The starting design was a 74-residue minibinder that laid two helices against a periplasmic heavy metal sensor from Acidobacteriota, or possibly one domain of that protein. Nothing here was measured experimentally: structures and binding effects alike were computational predictions.

Target sequence: MIPMLRPALLMTLLLFALPGQAQAEDERPLARFRMDQLQQTVGLPEDQARAVVDRWSRYDREQFEKTQQIQQLRRRFNDILLGPGSEEDKNAKVRPMLEQFVELRRQQADLKFKFEEDIRARLSPAQQVRLIIQVEEMQRRMLEAIRQGGIGNRPGLLRPGMGGGRRGGR

Starting binder: MSIEEKVEKAKELFRDFIKEVLAFTSVLGKYVLKKAAKMKSPQAAARLIQEGGEDIQDVTKAKYYQFKQKVDDL

Structure prediction before any mutation:
């Protein structure tokens, strides 16, 4: 029973005047990898997989932005506490900042909860179980590869700017 | 929690962070290199590898901040 899917599909079709937007997202390796996993292992049709990947990319961005705001606030705490001023002056400055910090942490948890809720709403129960199993299997396989001495692809093969450089001339 | 217990927990969190980064790098890196090996254009293959590296760096940075926050919460 997916009563909201038909309206969302119609709005998507009306908004797609330029097919390049969907193709641009398919070009990013992480997005393409997630697309392939959702389609091949979880069994989502291409349109549903794209919607999930787009939502996932938004979550990644939103979560990173909240984490950065929290880290900036921690730096400001340190600047105030280590800087000049009486203890009373420092308390007055940090009190509203502490309230902001607590609120940011709550919002960060809320982002995670809403993301999980949105992903589950897009998947049937069987697809949710397949996704959970696939994530756990991938983690297990990665841990096994690491224990075997890190066999696998290395970021060193992605050394930009060094691939053409020859320094070994005598 | 004692200072000594906090230090041991922080070491555990750091090991978990390293494991997660290495595992993700291995999985996405293998995927990117496999795709690049099937490309006909050397320029497209190089671009795909560079974009894959950028994605790995972004995820690694995000995981580092999450690790740091977990340690700060001790």

On binder helix 1, Leu22, Ala23, Phe24, Val27 and Leu28 covered a nonpolar surface formed by target Leu30, Phe33, Met142 and Ile146, while binder Tyr31 and Lys35 met target Asp36. Helix 2 ran from target Arg28 and Pro29, past Phe64, to Arg74 and Arg105. Each round was compared with the parent, meaning the best design up to that point.

Round 1 made D72Q on helix 2, where Asp72 lay against target Arg74 and formed a salt bridge with it. The substitution was evaluated for its effect on binding, and the prediction was about neutral, so the parent stayed. In a shifted pose, Gln72 still touched Arg74 and hydrogen-bonded to both it and target Gln71, which probably offset the lost charge pair.

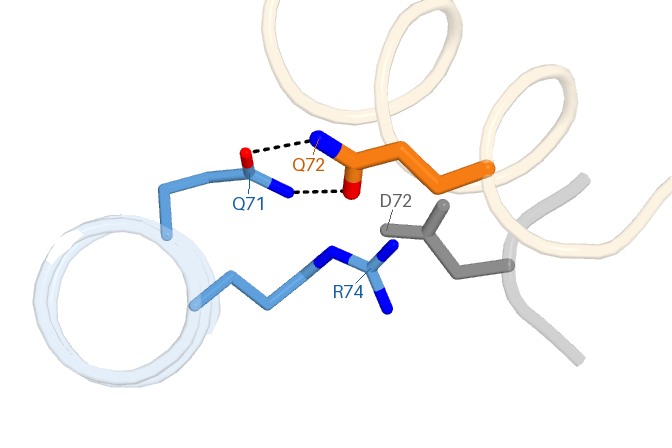
D72Q with target Gln71 and Arg74, showing the old side chain in gray, the new one in orange and target residues in blue. Each close-up shows one of several predicted models, with close polar atoms joined by dashes; the text follows the consensus of the predictions, so the two can differ.

Round 2 made K35Y on helix 1, replacing a lysine salt-bridged to target Asp36. The predicted consequence was that binding worsened greatly. The variant could not be placed reliably on the target, but a neutral ring was presumably a poor replacement for a positive charge beside a carboxylate.

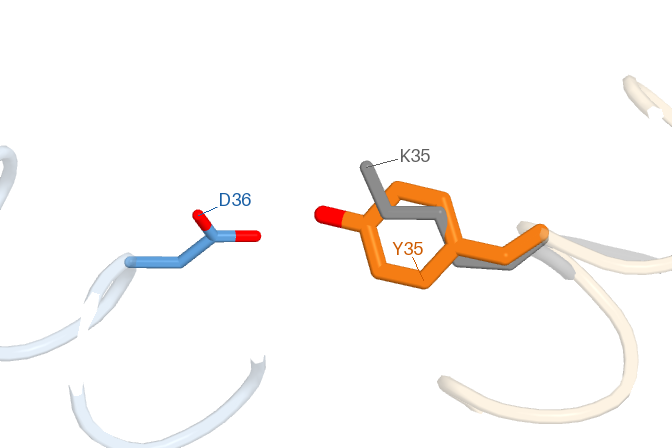
K35Y overlaid on the parent's pose, with target Asp36.

Round 3 paired A23L on helix 1 with I49V on helix 2. Ala23 rested on target Met142, whereas Ile49 had no consistent target contact. Should the pair be adopted, the prediction ran, the target would be held more weakly. No dependable pose emerged. Leucine may have crowded Met142, although its effect could not be separated from that of I49V.

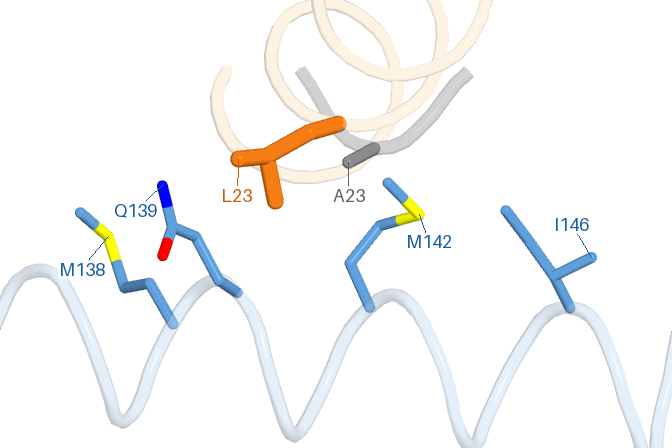
A23L with target Met138, Gln139, Met142 and Ile146.

Round 4 made Y65N on helix 2, where the tyrosine lay against target Phe64 and Thr67. If you made this substitution, predicted binding went down sharply. The bound arrangement was uncertain, but short, polar asparagine probably lacked the nonpolar surface needed to cover Phe64.

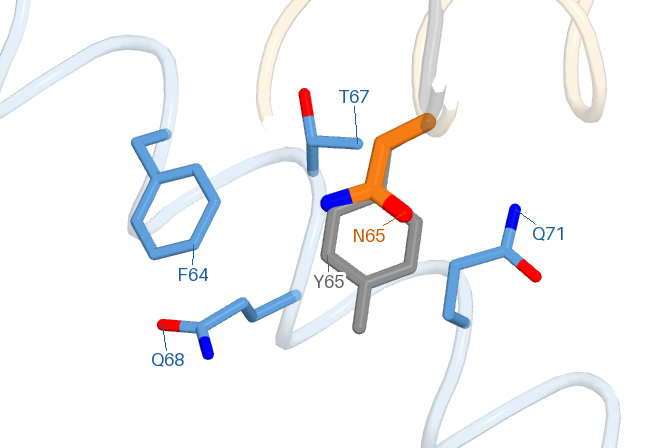
Y65N overlaid on the parent's pose, with target Phe64, Thr67, Gln68 and Gln71.

Round 5 combined K19W and Y31L on helix 1. Lys19 only grazed target Leu143 and Ile146, while Tyr31 pressed against target Phe33 and Asp36 and hydrogen-bonded to the latter. The pair was evaluated, and the computed verdict was strongly unfavorable. No clear binding mode remained. Leucine could not supply the tyrosine's hydrogen bond, a plausible cost, but the bulky tryptophan may also have contributed.

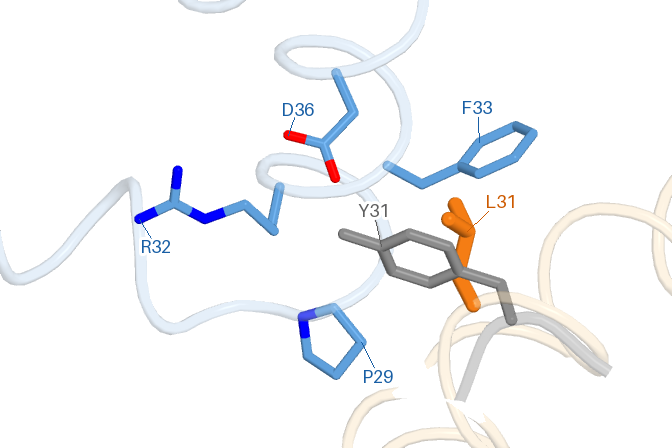
Y31L overlaid on the parent's pose, with target Pro29, Arg32, Phe33 and Asp36.

Round 6 made S26I on helix 1 and L48F on helix 2. Ser26 had no regular partner on the target, and Leu48 sat on target Pro29. For this pair, predicted binding improved greatly, and the variant became the parent. The pose shifted, Ile26 reached target Ala145, and Phe48 kept the contact with Pro29. Isoleucine likely extended the nonpolar patch, and aromatic rings often stack well on proline, but neither substitution was tested alone.

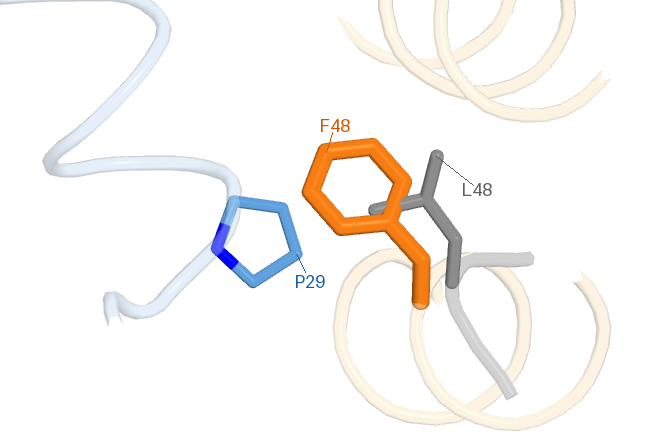
L48F with target Pro29.

Round 7 combined K19N and D55L. Lys19 brushed target Ile146. Asp55, on helix 2, formed a salt bridge with target Arg28 and lay against target Leu30, hydrogen-bonding to its backbone. Were both substitutions adopted, the target was expected to be held far more weakly. The variant had no trustworthy pose. A leucine side chain could make neither polar interaction, which cast suspicion on D55L, though this round did not isolate it.

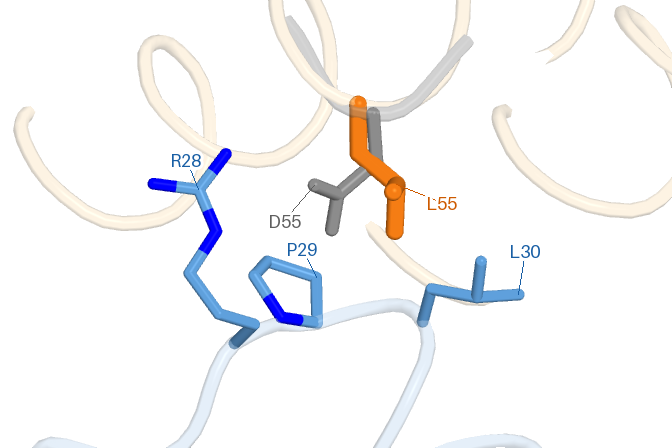
D55L overlaid on the parent's pose, with target Arg28, Pro29 and Leu30.

Round 8 made D55W, again replacing the aspartate that linked target Arg28 and Leu30. If you put tryptophan there, computed binding fell steeply. Its contacts could not be assigned with confidence. The large ring offered neither a negative charge nor a good acceptor for the backbone NH, and it may also have been too bulky.

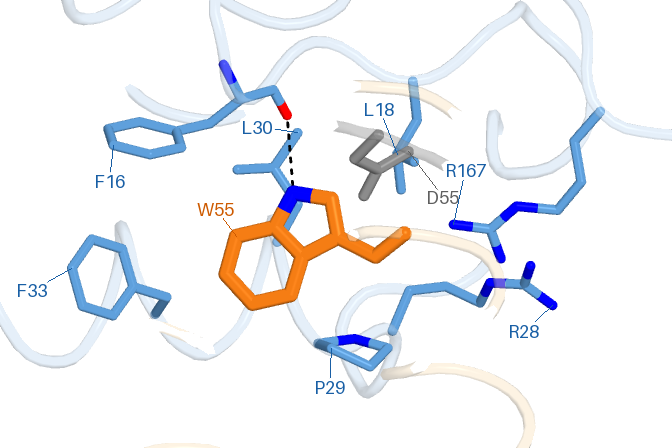
D55W with nearby target residues, including Arg28, Pro29, Leu30 and Phe33.

Round 9 made D73Y near the end of helix 2, where Asp73 formed salt bridges with target Arg74 and Arg105. On evaluation, the predicted effect on binding was unfavorable. Tyr73 leaned on Arg105, and as the pose moved, binder Phe48 gained contact with target Arg32 while binder Lys68 lost its packing against target Gln71. The new contacts apparently did not repay the loss of a carboxylate between arginines.

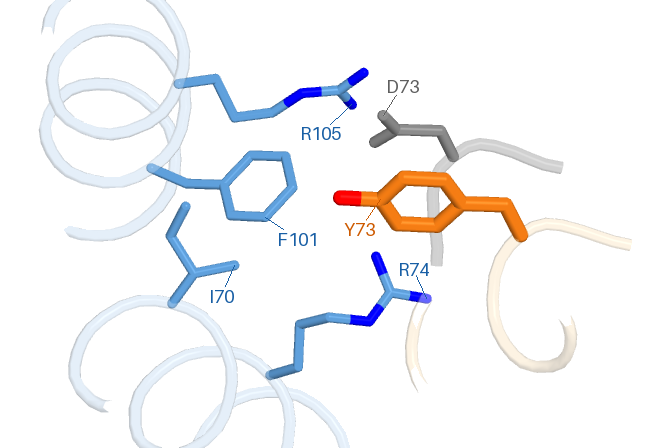
D73Y with target Ile70, Arg74, Phe101 and Arg105.

Round 10 made D55L alone, removing the carboxylate that engaged target Arg28 and the Leu30 backbone. Its modelled consequence was much weaker binding. Again no reliable pose was found. D55L therefore needed no help from K19N to cause a large loss, and since leucine is close to aspartate in size, the missing polar interactions were the likelier cause.

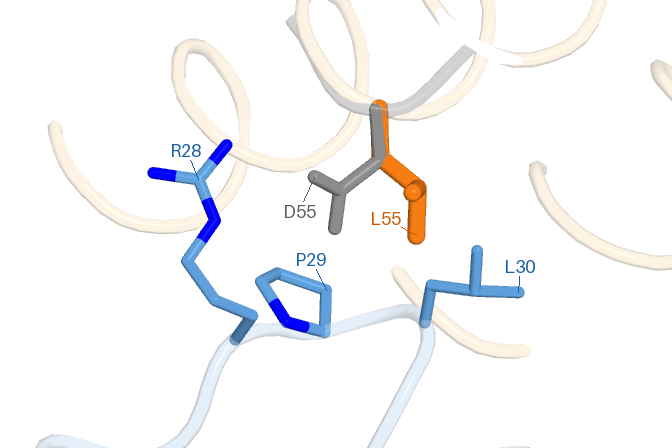
D55L superimposed on the parent's pose, beside target Arg28, Pro29 and Leu30.

Round 11 paired D55Q with D72Y. Asp55 held target Arg28 and Leu30, and Asp72 paired with target Arg74. Should both be adopted, the model indicated, the grip on the target would weaken. Gln55 touched Arg28 and Leu30 and kept the backbone hydrogen bond, and Tyr72 lay on Arg74, but neither salt bridge survived. The shifted pose also separated binder Glu51 from target Arg28, and binder Ala23 from target Ile146. The retained hydrogen bond may explain why the loss was milder than with leucine or tryptophan, although D72Y clouded the comparison.

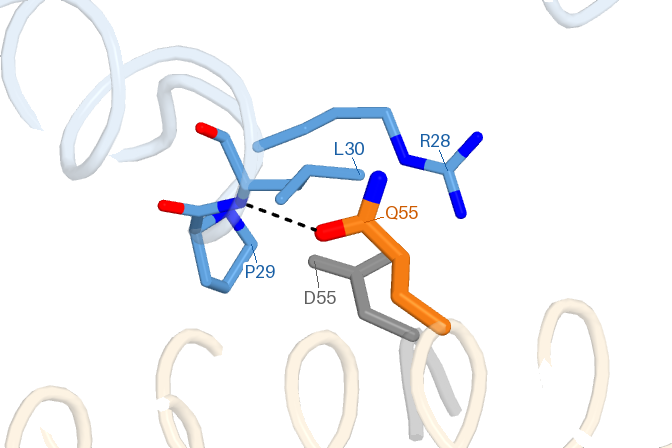
D55Q with target Arg28, Pro29 and Leu30.

Round 12 combined Y65N and Q69F on helix 2. In this parent, Tyr65 contacted target Phe64, Thr67, Gln68 and Gln71, while Gln69 only skimmed its neighbors, including target Arg105 and Gln108. If you made both substitutions, predicted binding went down. Phe69 settled against Arg105 and Gln108, but Asn65 scarcely reached Thr67. In the altered pose, binder Lys61 and Ala62 left Phe64, and binder Lys68 left Gln71 and approached the like charge of target Arg74. Uncovering Phe64 was a likely cost, consistent with round 4.

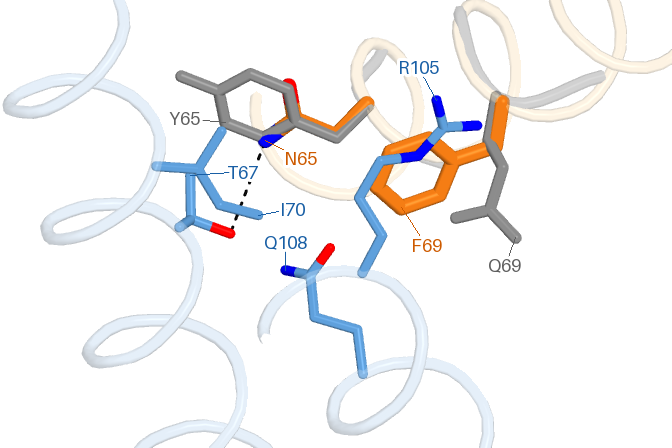
Q69F and Y65N with target Thr67, Ile70, Arg105 and Gln108, the parent overlaid on the new pose.

Round 13 made A23G, removing the methyl group of a residue that rested on target Met142 and Ile146. The substitution was evaluated, the prediction was favorable, and this variant became the parent. Gly23 touched those residues only lightly, and the pose moved, taking binder Tyr65 off target Thr67. The contacts did not explain the gain. Glycine usually destabilizes a helix, but here its small size may have allowed a better overall fit.

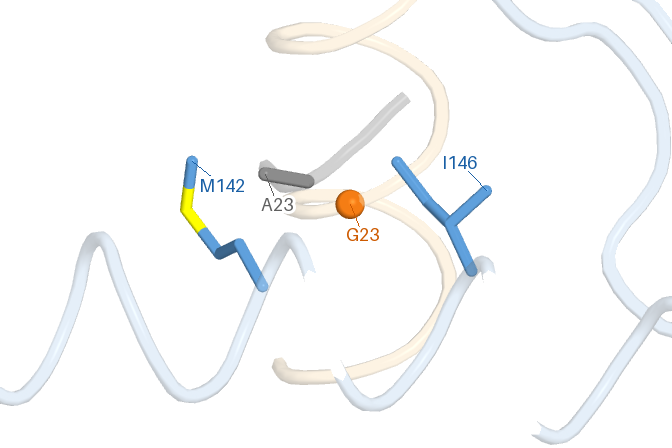
A23G with target Met142 and Ile146.

Round 14 made L22D on helix 1, where the leucine lay against target Ile146. The computed consequence was that binding worsened. Asp22 still touched Ile146, and a shift restored the contact between binder Tyr65 and target Thr67. The likely penalty was partly stripping water from a carboxylate beside a nonpolar side chain that offered no compensation.

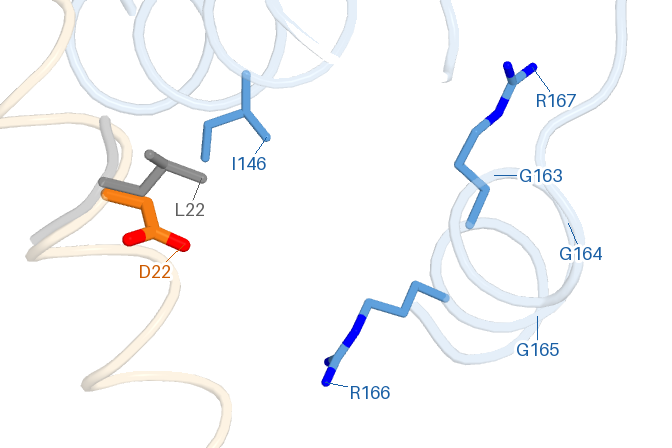
L22D with target Ile146 and the stretch from Gly163 to Arg167.

Round 15 combined F48K and D58N on helix 2. Phe48 covered target Pro29, and Asp58 made only glancing contact with target Leu13. Were the pair adopted, the target was predicted to be held much more weakly. In a shifted pose, Lys48 hydrogen-bonded to the backbone of target Glu27, Asn58 had no lasting contact, and binder Tyr65 regained target Thr67. Losing the cover over Pro29 probably mattered, though D58N could have shared the blame.

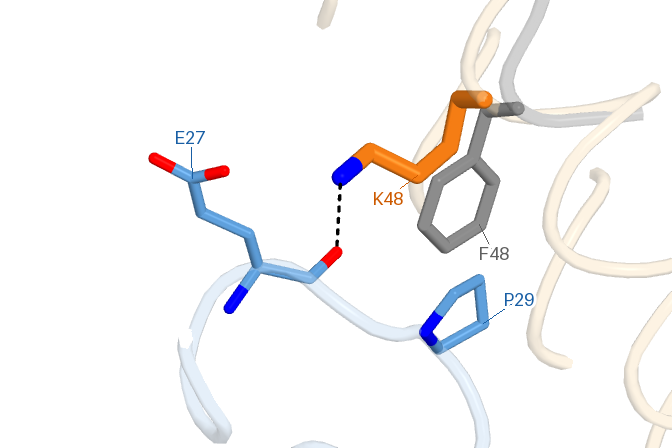
F48K with target Glu27 and Pro29.

Round 16 made Y65L, replacing a tyrosine that by now rested only on target Phe64. If you made this substitution, predicted binding went up, and it was kept. Leu65 contacted both Phe64 and target Gln68, while the pose adjusted and binder Asp72 lost a backbone hydrogen bond with target Arg74. Set beside the asparagine variants, this suggested that position 65 needed nonpolar bulk but could do without the ring and hydroxyl.

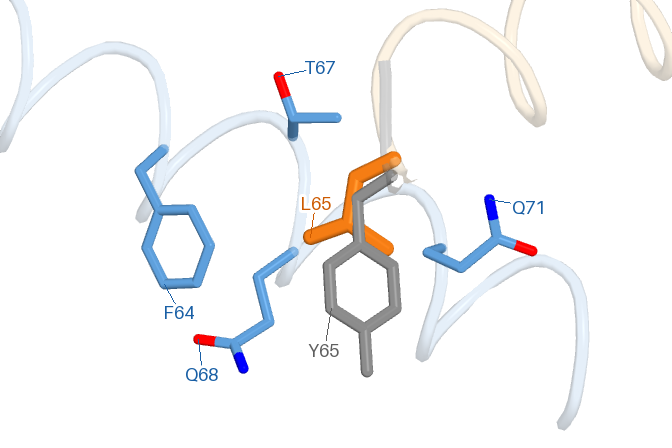
Y65L with target Phe64, Thr67, Gln68 and Gln71.

The best design overall carried A23G, S26I, L48F and Y65L. Its interface was modelled with confidence, and it was predicted to bind far better than the start.

Final binder: MSIEEKVEKAKELFRDFIKEVLGFTIVLGKYVLKKAAKMKSPQAAARFIQEGGEDIQDVTKAKYLQFKQKVDDL

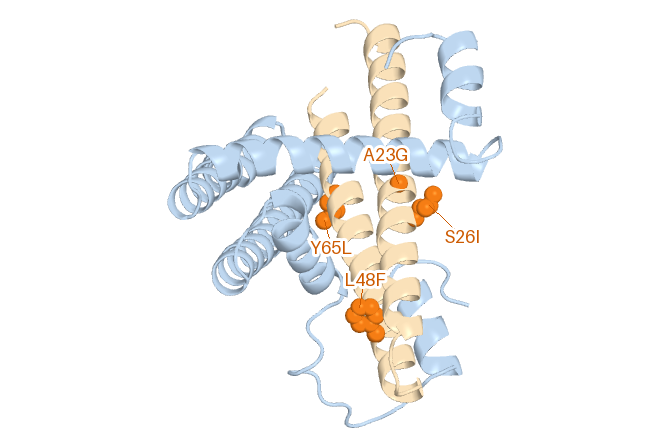
The whole final complex, with the target in pale blue, the binder in pale orange and the side chains that differ from the start as orange spheres.

Against this target, the predictions favored nonpolar packing framed by specific polar anchors. On binder helix 1, that meant leucine at 22 against target Ile146, minimal bulk at 23, and Lys35 paired with target Asp36. Ile26 and Tyr31 also belonged to the favored set, though both were tested only in paired substitutions. Binder Phe24, Val27 and Leu28 completed the nonpolar face but were never varied.

On helix 2, the predictions favored phenylalanine at 48 over target Pro29, again on paired evidence, and leucine at 65 against target Phe64. They favored aspartate at 55, for target Arg28 and the Leu30 backbone, and at 73, for target Arg74 and Arg105, whereas position 72 tolerated glutamine. The substitutions to avoid were those that traded the charged anchors at 35, 55 and 73 for aromatic or aliphatic side chains, and those that put charged or small polar groups on the nonpolar contacts at 22, 65 and probably 48.